A minibinder against 2,3-dihydroxy-2,3-dihydro-phenylpropionate dehydrogenase

The binder covered a largely hydrophobic helix face and a neighbouring strand on its target, 2,3-dihydroxy-2,3-dihydro-phenylpropionate dehydrogenase from Enterobacteriaceae. Every structure and binding outcome here was computed, and none was measured.

Target sequence: MSDLHNESIFITGGGSGLGLALVERFIEEGAQVATLELSAAKVASLRQRFGEYILAVEGNVTCYADYQRAVDQILTRSGKLDCFYRQCGHLGSQCLTG

Starting binder: SSRSWRKIIFRVSEKGRKNASKFADELEEKFGESGNVRIYPSPDGRSIIIEPKDPNRPLSDESLADIIFETHLMAGKEIVEVEFQ

Folding the sequences together gives this model.
């Protein structure tokens, strides 16, 4: 299939709009996809739709503690984070500067 | 409220900086006309920038996601962070 099967990708706000379109496409191509989404309903929908292929974390994308918790879960599941897709106003840049 | 997006910035790894201009040229050839976008490297070579040619006529989320995904595929693991402004 795709050469993305070994990539770990974090997309903030993946429950709707452009974020969801990216989630759909990256999962379709075999990537390990995680998202941080405020809405419990959107998180439930993502889990129902994508099952084991998504790590959907409920949390506030502007909250550092929620972001840290999501990254910790990504690292536990995938061992790494290769690429971070963030929208304007979402917190995230400091965790990736190491 | 801000615009939905003005540009998308693909930050390249240090290894990818020498290739950023080549990637941008290839993407511009592929998507520049059909996608109604400009694709170019940042002056310092650290990023590939995608922006609408007409900011009042944005692409659909699906079309934009396709361009973003193809950019990620083309640059491979040399992309480390993507920001929507």
């Amino acid at each position: 299939m795709s050469d993305l099967h070994n990539e770990s990708i974090f997309i903030t706000g993946g429950g709707s709009g452009l974020g969801l379109a990216l989630v759909e496409r990256f999962i379709e191509e075999g990537a390990q996809v995680a998202t941080l989404e405020l809405s419990a309903a959107k998180v439930a929908s993502l889990r129902q739709r994508f099952g084991e292929y998504i790590l959907a974390v409920e949390g506030n994308v502007t909250c550092y503690a929620d972001y840290q918790r999501a990254v910790d879960q990504i690292l536990t599941r995938s061992g790494k984070l290769d690429c971070f897709y963030r929208q304007c106003g979402h917190l995230g840049s400091q965790c990736l500067t190491g | 409220s801000s615009r939905s997006w003005r540009k998308i910035i693909f930050r390249v790894s240090e290894k990818g900086r020498k290739n950023a201009s080549k990637f941008a040229d290839e993407l511009e050839e592929k998507f520049g006309e059909s996608g109604n976008v400009r694709i170019y490297p940042s002056p310092d070579g650290r990023s590939i920038i995608i922006e609408p040619k007409d900011p009042n006529r944005p692409l659909s989320d699906e079309s934009l996601a396709d361009i973003i995904f193809e950019t990620h595929l083309m640059a491979g693991k040399e992309i480390v962070e993507v920001e929507f402004q």

The 85-residue binder laid its second helix against target Leu18, Leu22, Arg25 and Phe26, while its last strand paired with the backbone of target Phe84, Arg86 and Cys88. Each mutant was made from the incumbent, the best binder so far, and compared with it.

The first mutant put phenylalanine in place of His72, tyrosine in place of Val80 and tryptophan in place of Val82, and underperformed in silico. Phenylalanine could not make histidine's hydrogen bonds to target Glu7 and Tyr85. Both enlarged strand residues lost their backbone pairing, and the binder shifted.

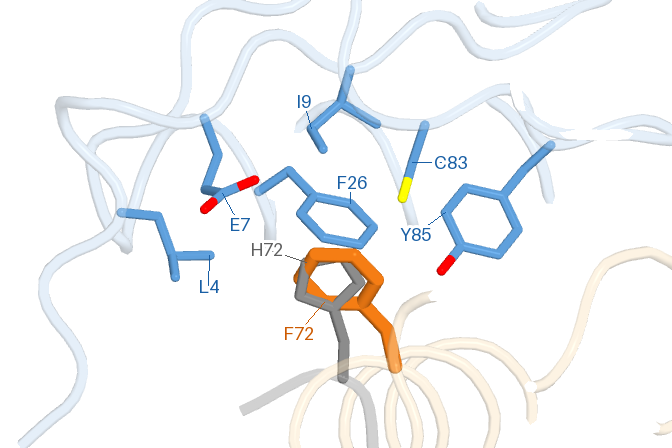
Phenylalanine in place of His72 near target Glu7 and Tyr85, with the old side chain gray, the new orange and target residues blue. Only one of the repeated predictions is pictured each time, with dashes for its possible hydrogen bonds; the text counts only contacts that most of the models share.

With valine in place of Phe69 and leucine in place of Phe84, the binder was predicted to bind better. Valine retained target Arg25 and Phe26, leucine preserved the strand pairing, and binder Glu83 gained a hydrogen bond to target Ser93. The rings' wider reach was apparently dispensable, and this mutant became the incumbent.

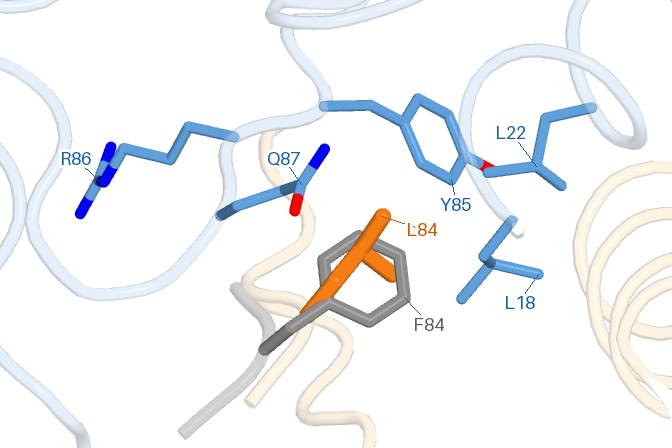
Leucine in place of Phe84, near target Tyr85 and Gln87.

Asparagine in place of Asp61, aspartate in place of Ala65 and isoleucine in place of Val82 made the modelled interaction far weaker. Position 65 traded packing against target Ala21 and Leu22 for a salt bridge to Arg25, and binder His72 lost target Tyr85. Charge beside a hydrophobic patch may have been costly.

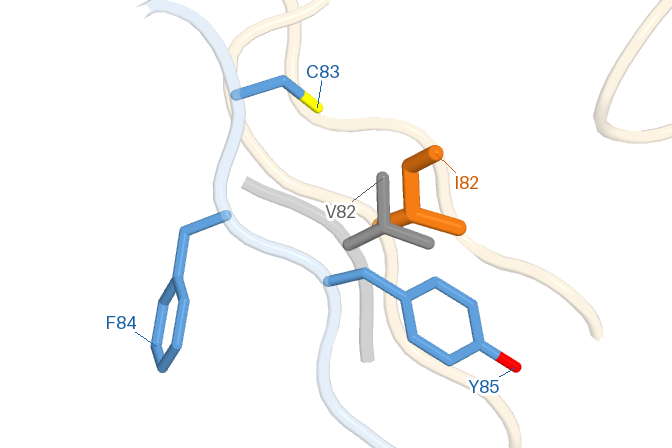
Isoleucine in place of Val82, near target Cys83 and Tyr85.

Serine in place of Lys7, leucine in place of Val69 and aspartate in place of Glu70 left predicted binding about level. Leucine reached target Glu29, while the other positions had only grazed the target. Ties like this did not displace the incumbent.

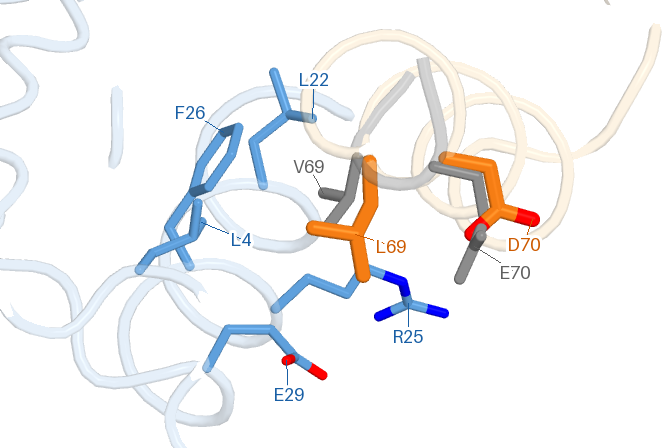
Leucine in place of Val69 and aspartate in place of Glu70, with target Arg25 and Glu29.

A mutant with serine in place of Lys7 and asparagine in place of Gln85 performed comparably in silico. The shorter amide gave up target Cys95 and Leu96, suggesting that these terminal contacts mattered little.

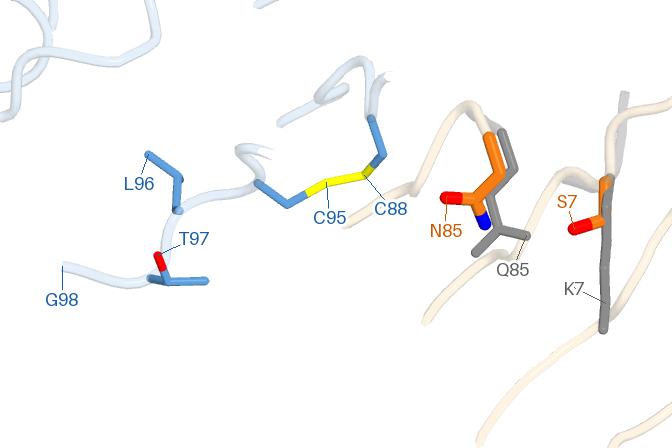
Asparagine in place of Gln85 and serine in place of Lys7, with target Cys95 and Leu96.

Asparagine in place of Ala65 and phenylalanine in place of Val82 made binding less likely, by the model. Asparagine hydrogen-bonded to target Ala21 and Arg25, and phenylalanine reached target Leu22. However, binder Asp61 and Ile68 stopped packing against target Leu18, so the gains may have disturbed the helix's fit.

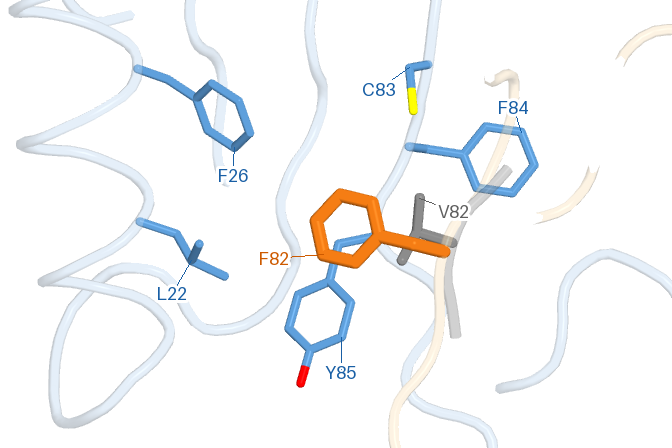
Phenylalanine in place of Val82, near target Leu22 and Tyr85.

With glycine in place of Arg6 and glutamate in place of Gln85, the modelled interaction held steady. The arginine had only brushed target Leu18, and losing the glutamine's hold on target Cys95 and Leu96 was again tolerated.

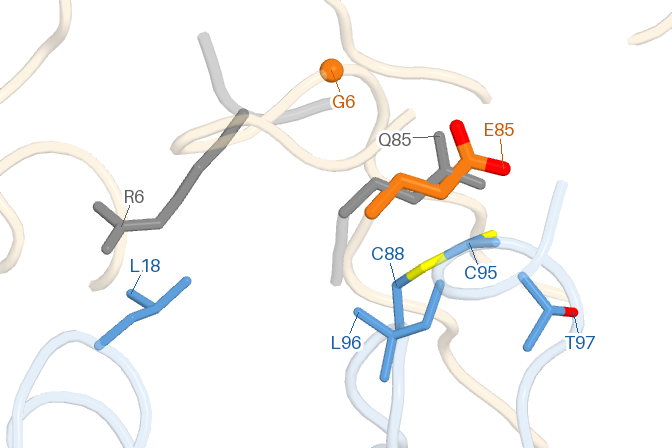
Glutamate in place of Gln85 and glycine in place of Arg6, with target Leu18 and Leu96.

Valine in place of Ile9 and tryptophan in place of Leu84 made little predicted difference. Valine still met target Leu96. Tryptophan kept the backbone bonds and spread onto target Leu18, Gly19 and Leu22 without evident benefit.

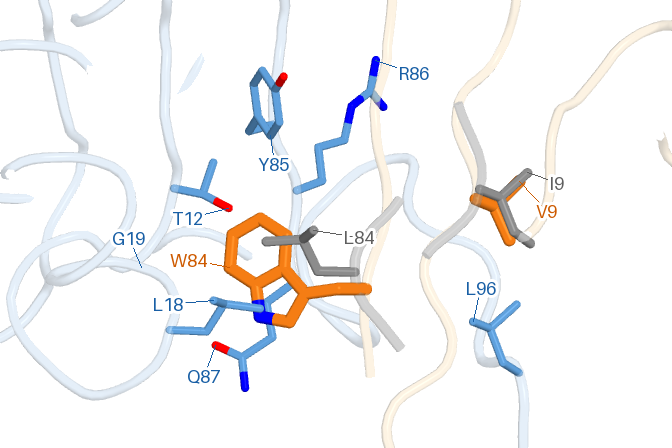
Tryptophan in place of Leu84 and valine in place of Ile9, with target Leu18 and Leu96.

Lysine in place of Ile49 and valine in place of Leu84 roughly matched the incumbent in silico. Position 49 lay off the interface. Valine exchanged target Tyr85 and Gln87 for Leu18, its backbone pairing intact.

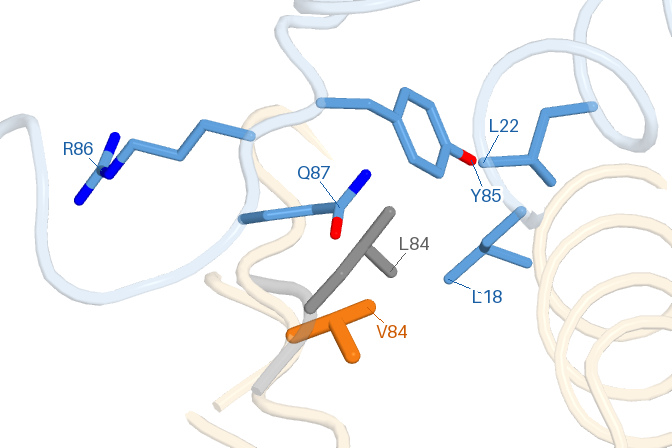
Valine in place of Leu84, near target Leu18 and Tyr85.

Given tyrosine in place of Val80 and glutamine in place of Leu84, the binder was predicted to bind about as well. Tyrosine paired with target Phe84. Even polar glutamine kept the bonds to target Arg86 and Cys88, suggesting that backbone mattered more than side chain at binder position 84.

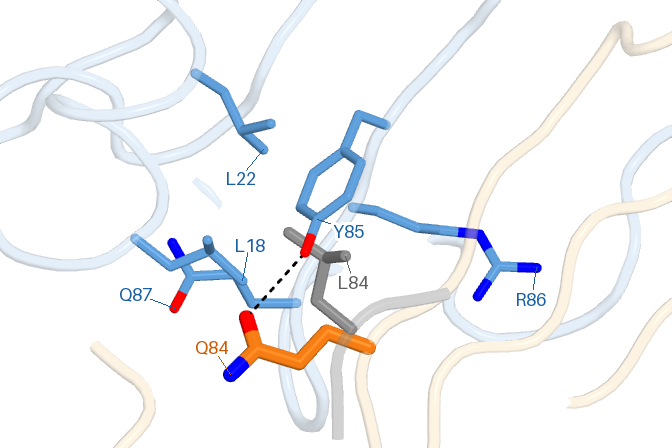
Glutamine in place of Leu84, near target Tyr85 and Gln87.

Lysine in place of Arg6, glutamate in place of Arg57 and leucine in place of Val69 left computed binding essentially unchanged. Only the leucine held steady contacts, again extending to target Glu29.

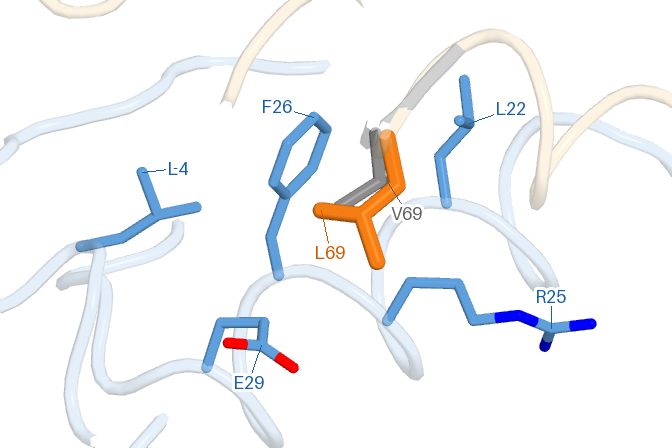
Leucine in place of Val69, near target Phe26 and Glu29.

The mutant with valine in place of Ile68 and lysine in place of Glu83 was predicted to bind more weakly. Valine fell short of target Leu18, and lysine turned a salt bridge with target Arg86 into a meeting of positive charges. Either could have contributed.

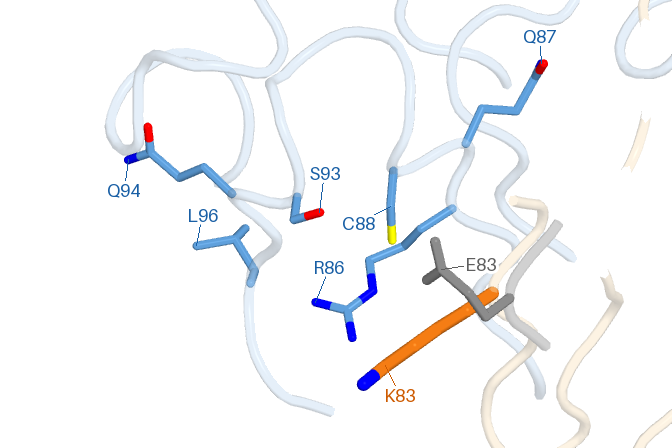
Lysine in place of Glu83, near target Arg86 and Ser93.

Tyrosine in place of both Asp61 and Ala65, with phenylalanine in place of Ile79, came out about even in silico. Binder Tyr65 spread onto target Leu18 and Arg25, perhaps offsetting the lost salt bridge between binder Asp66 and that arginine. Position 79 stayed peripheral.

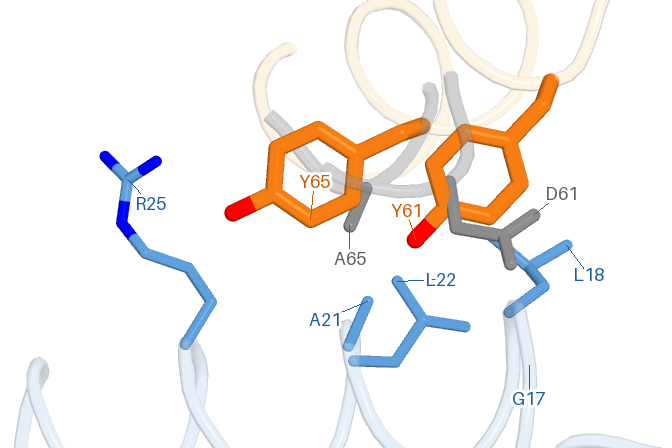
Tyrosine in place of Ala65 and Asp61, with target Leu18 and Arg25.

With leucine in place of Ile9, aspartate in place of Glu81 and tryptophan in place of Val82, the modelled interaction got weaker. Leucine lost target Leu96, and the shorter acid lost the salt bridge to target Arg86. Tryptophan again lacked valine's backbone bonds, so its bulk probably disrupted strand pairing.

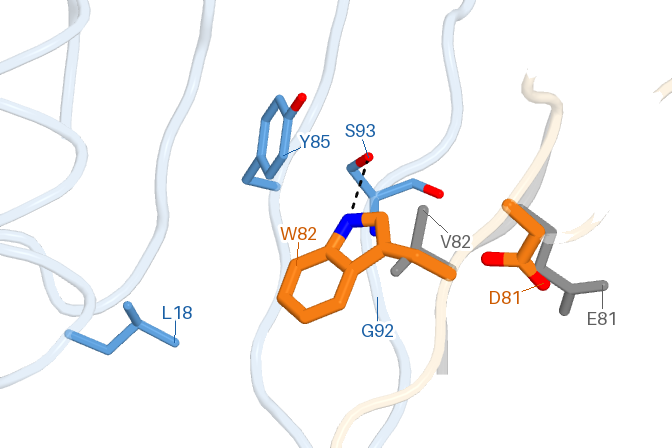
Tryptophan in place of Val82 and aspartate in place of Glu81, the old binder overlaid on the new pose, with target Leu18 and Tyr85.

Tryptophan in place of Glu70 and isoleucine in place of Val82 underperformed in silico. Tryptophan made no lasting target contact. Isoleucine kept the pairing, but binder Ile68 lost target Leu18 and Tyr85, hinting that even slightly more bulk on the strand unsettled the helix.

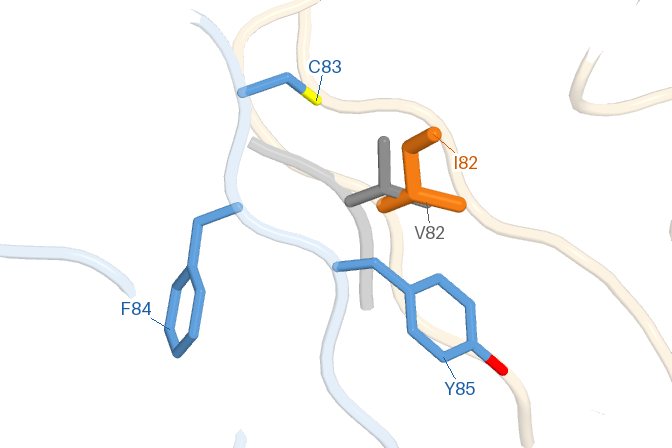
Isoleucine in place of Val82, beside target Cys83, Phe84 and Tyr85.

Tyrosine in place of Phe23, alanine in place of Pro41 and methionine in place of Pro52 gave a binder predicted to bind far more tightly, which became the incumbent. None of these positions steadily touched the target before or after, so their contacts offered no explanation. Elsewhere, binder Trp5 settled against target Leu18 and Gln87. Proline suits strands poorly, and replacing it in the second and third strands may have improved the fold.

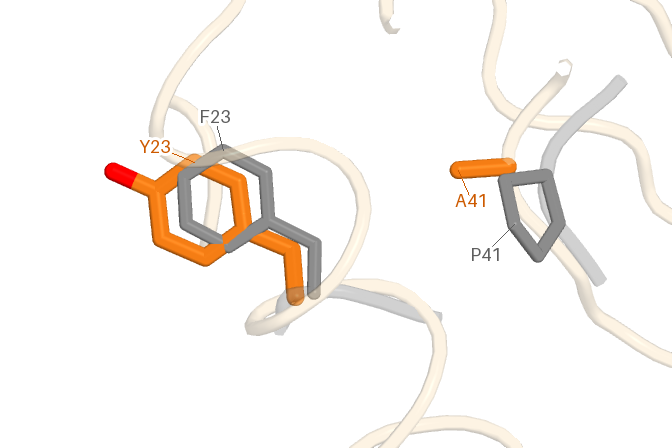
Tyrosine in place of Phe23 and alanine in place of Pro41, with no target residue near enough to draw.

With isoleucine in place of Ala65 and alanine in place of Val82, the binder was predicted to bind worse. Isoleucine reached target Leu18 and Arg25, while binder Ile68 lost that leucine. Alanine kept valine's contacts but may have filled the space less well.

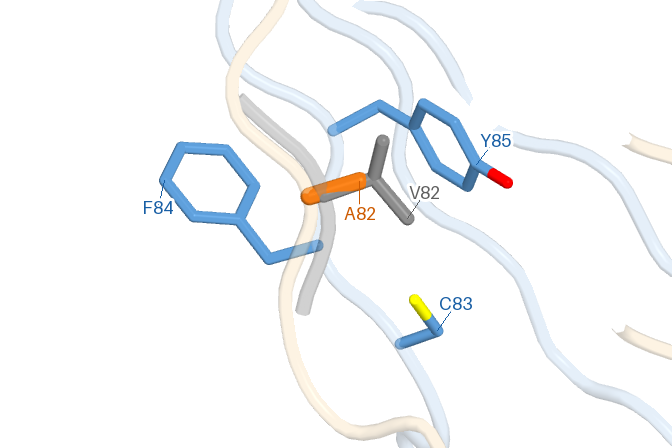
Alanine in place of Val82, near target Phe84 and Tyr85.

Isoleucine in place of Trp5, phenylalanine in place of Ala65 and glutamine in place of Val69 made binding far less likely, by the model. Isoleucine lost target Gln87, and phenylalanine found no new partners. Glutamine hydrogen-bonded to target Arg25 but left Phe26, and binder Asp66 lost its salt bridge. The new bond probably repaid little of this.

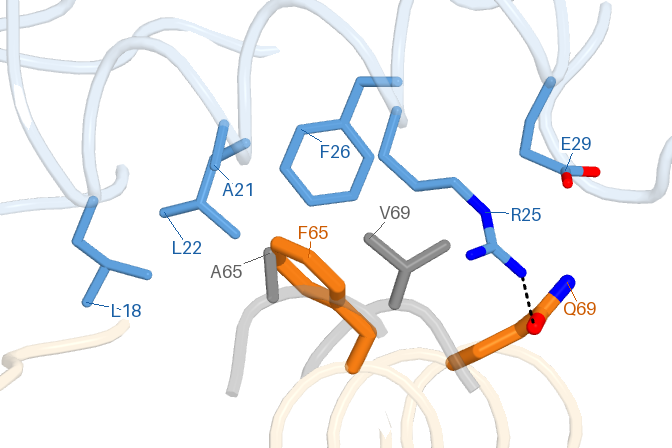
Phenylalanine in place of Ala65 and glutamine in place of Val69, with target Leu22, Arg25 and Phe26.

The best design combined Tyr23, Ala41, Met52, Val69 and Leu84. It far outperformed the start in silico, with a confidently predicted interface.

Final binder: SSRSWRKIIFRVSEKGRKNASKYADELEEKFGESGNVRIYASPDGRSIIIEMKDPNRPLSDESLADIIVETHLMAGKEIVEVELQ

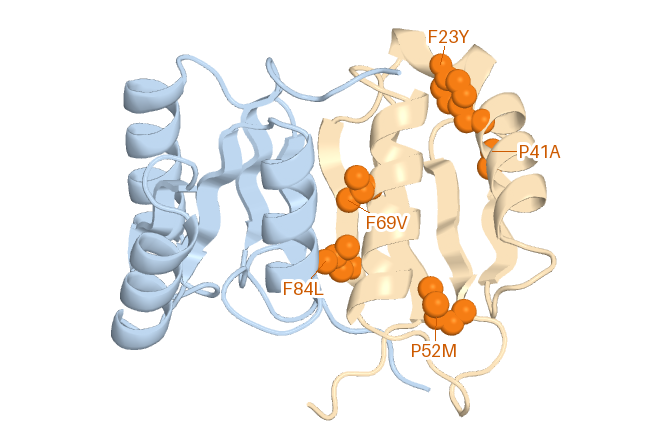
The final complex, with the target pale blue, the binder pale orange and side chains that differ from the start as orange spheres.

Overall, the predictions favored a binder helix with compact hydrophobic residues, Ala65, Ile68 and Val69, over target Leu18, Ala21, Leu22 and Phe26. Beside them, binder Asp66 supplied an acid for target Arg25, and binder His72 hydrogen-bonded to target Glu7 and Tyr85. They also favored intact strand pairing through binder positions 80, 82 and 84, with glutamate near target Arg86, and possibly supporting strands freed of proline.

Binder position 84 accepted varied side chains, whereas every mutant that replaced Val82 underperformed in silico, though always alongside other changes. With that same caveat, the predictions argued against polar residues at binder positions 65 and 69, a positive charge at 83, and removing the hydrogen bonds at 72.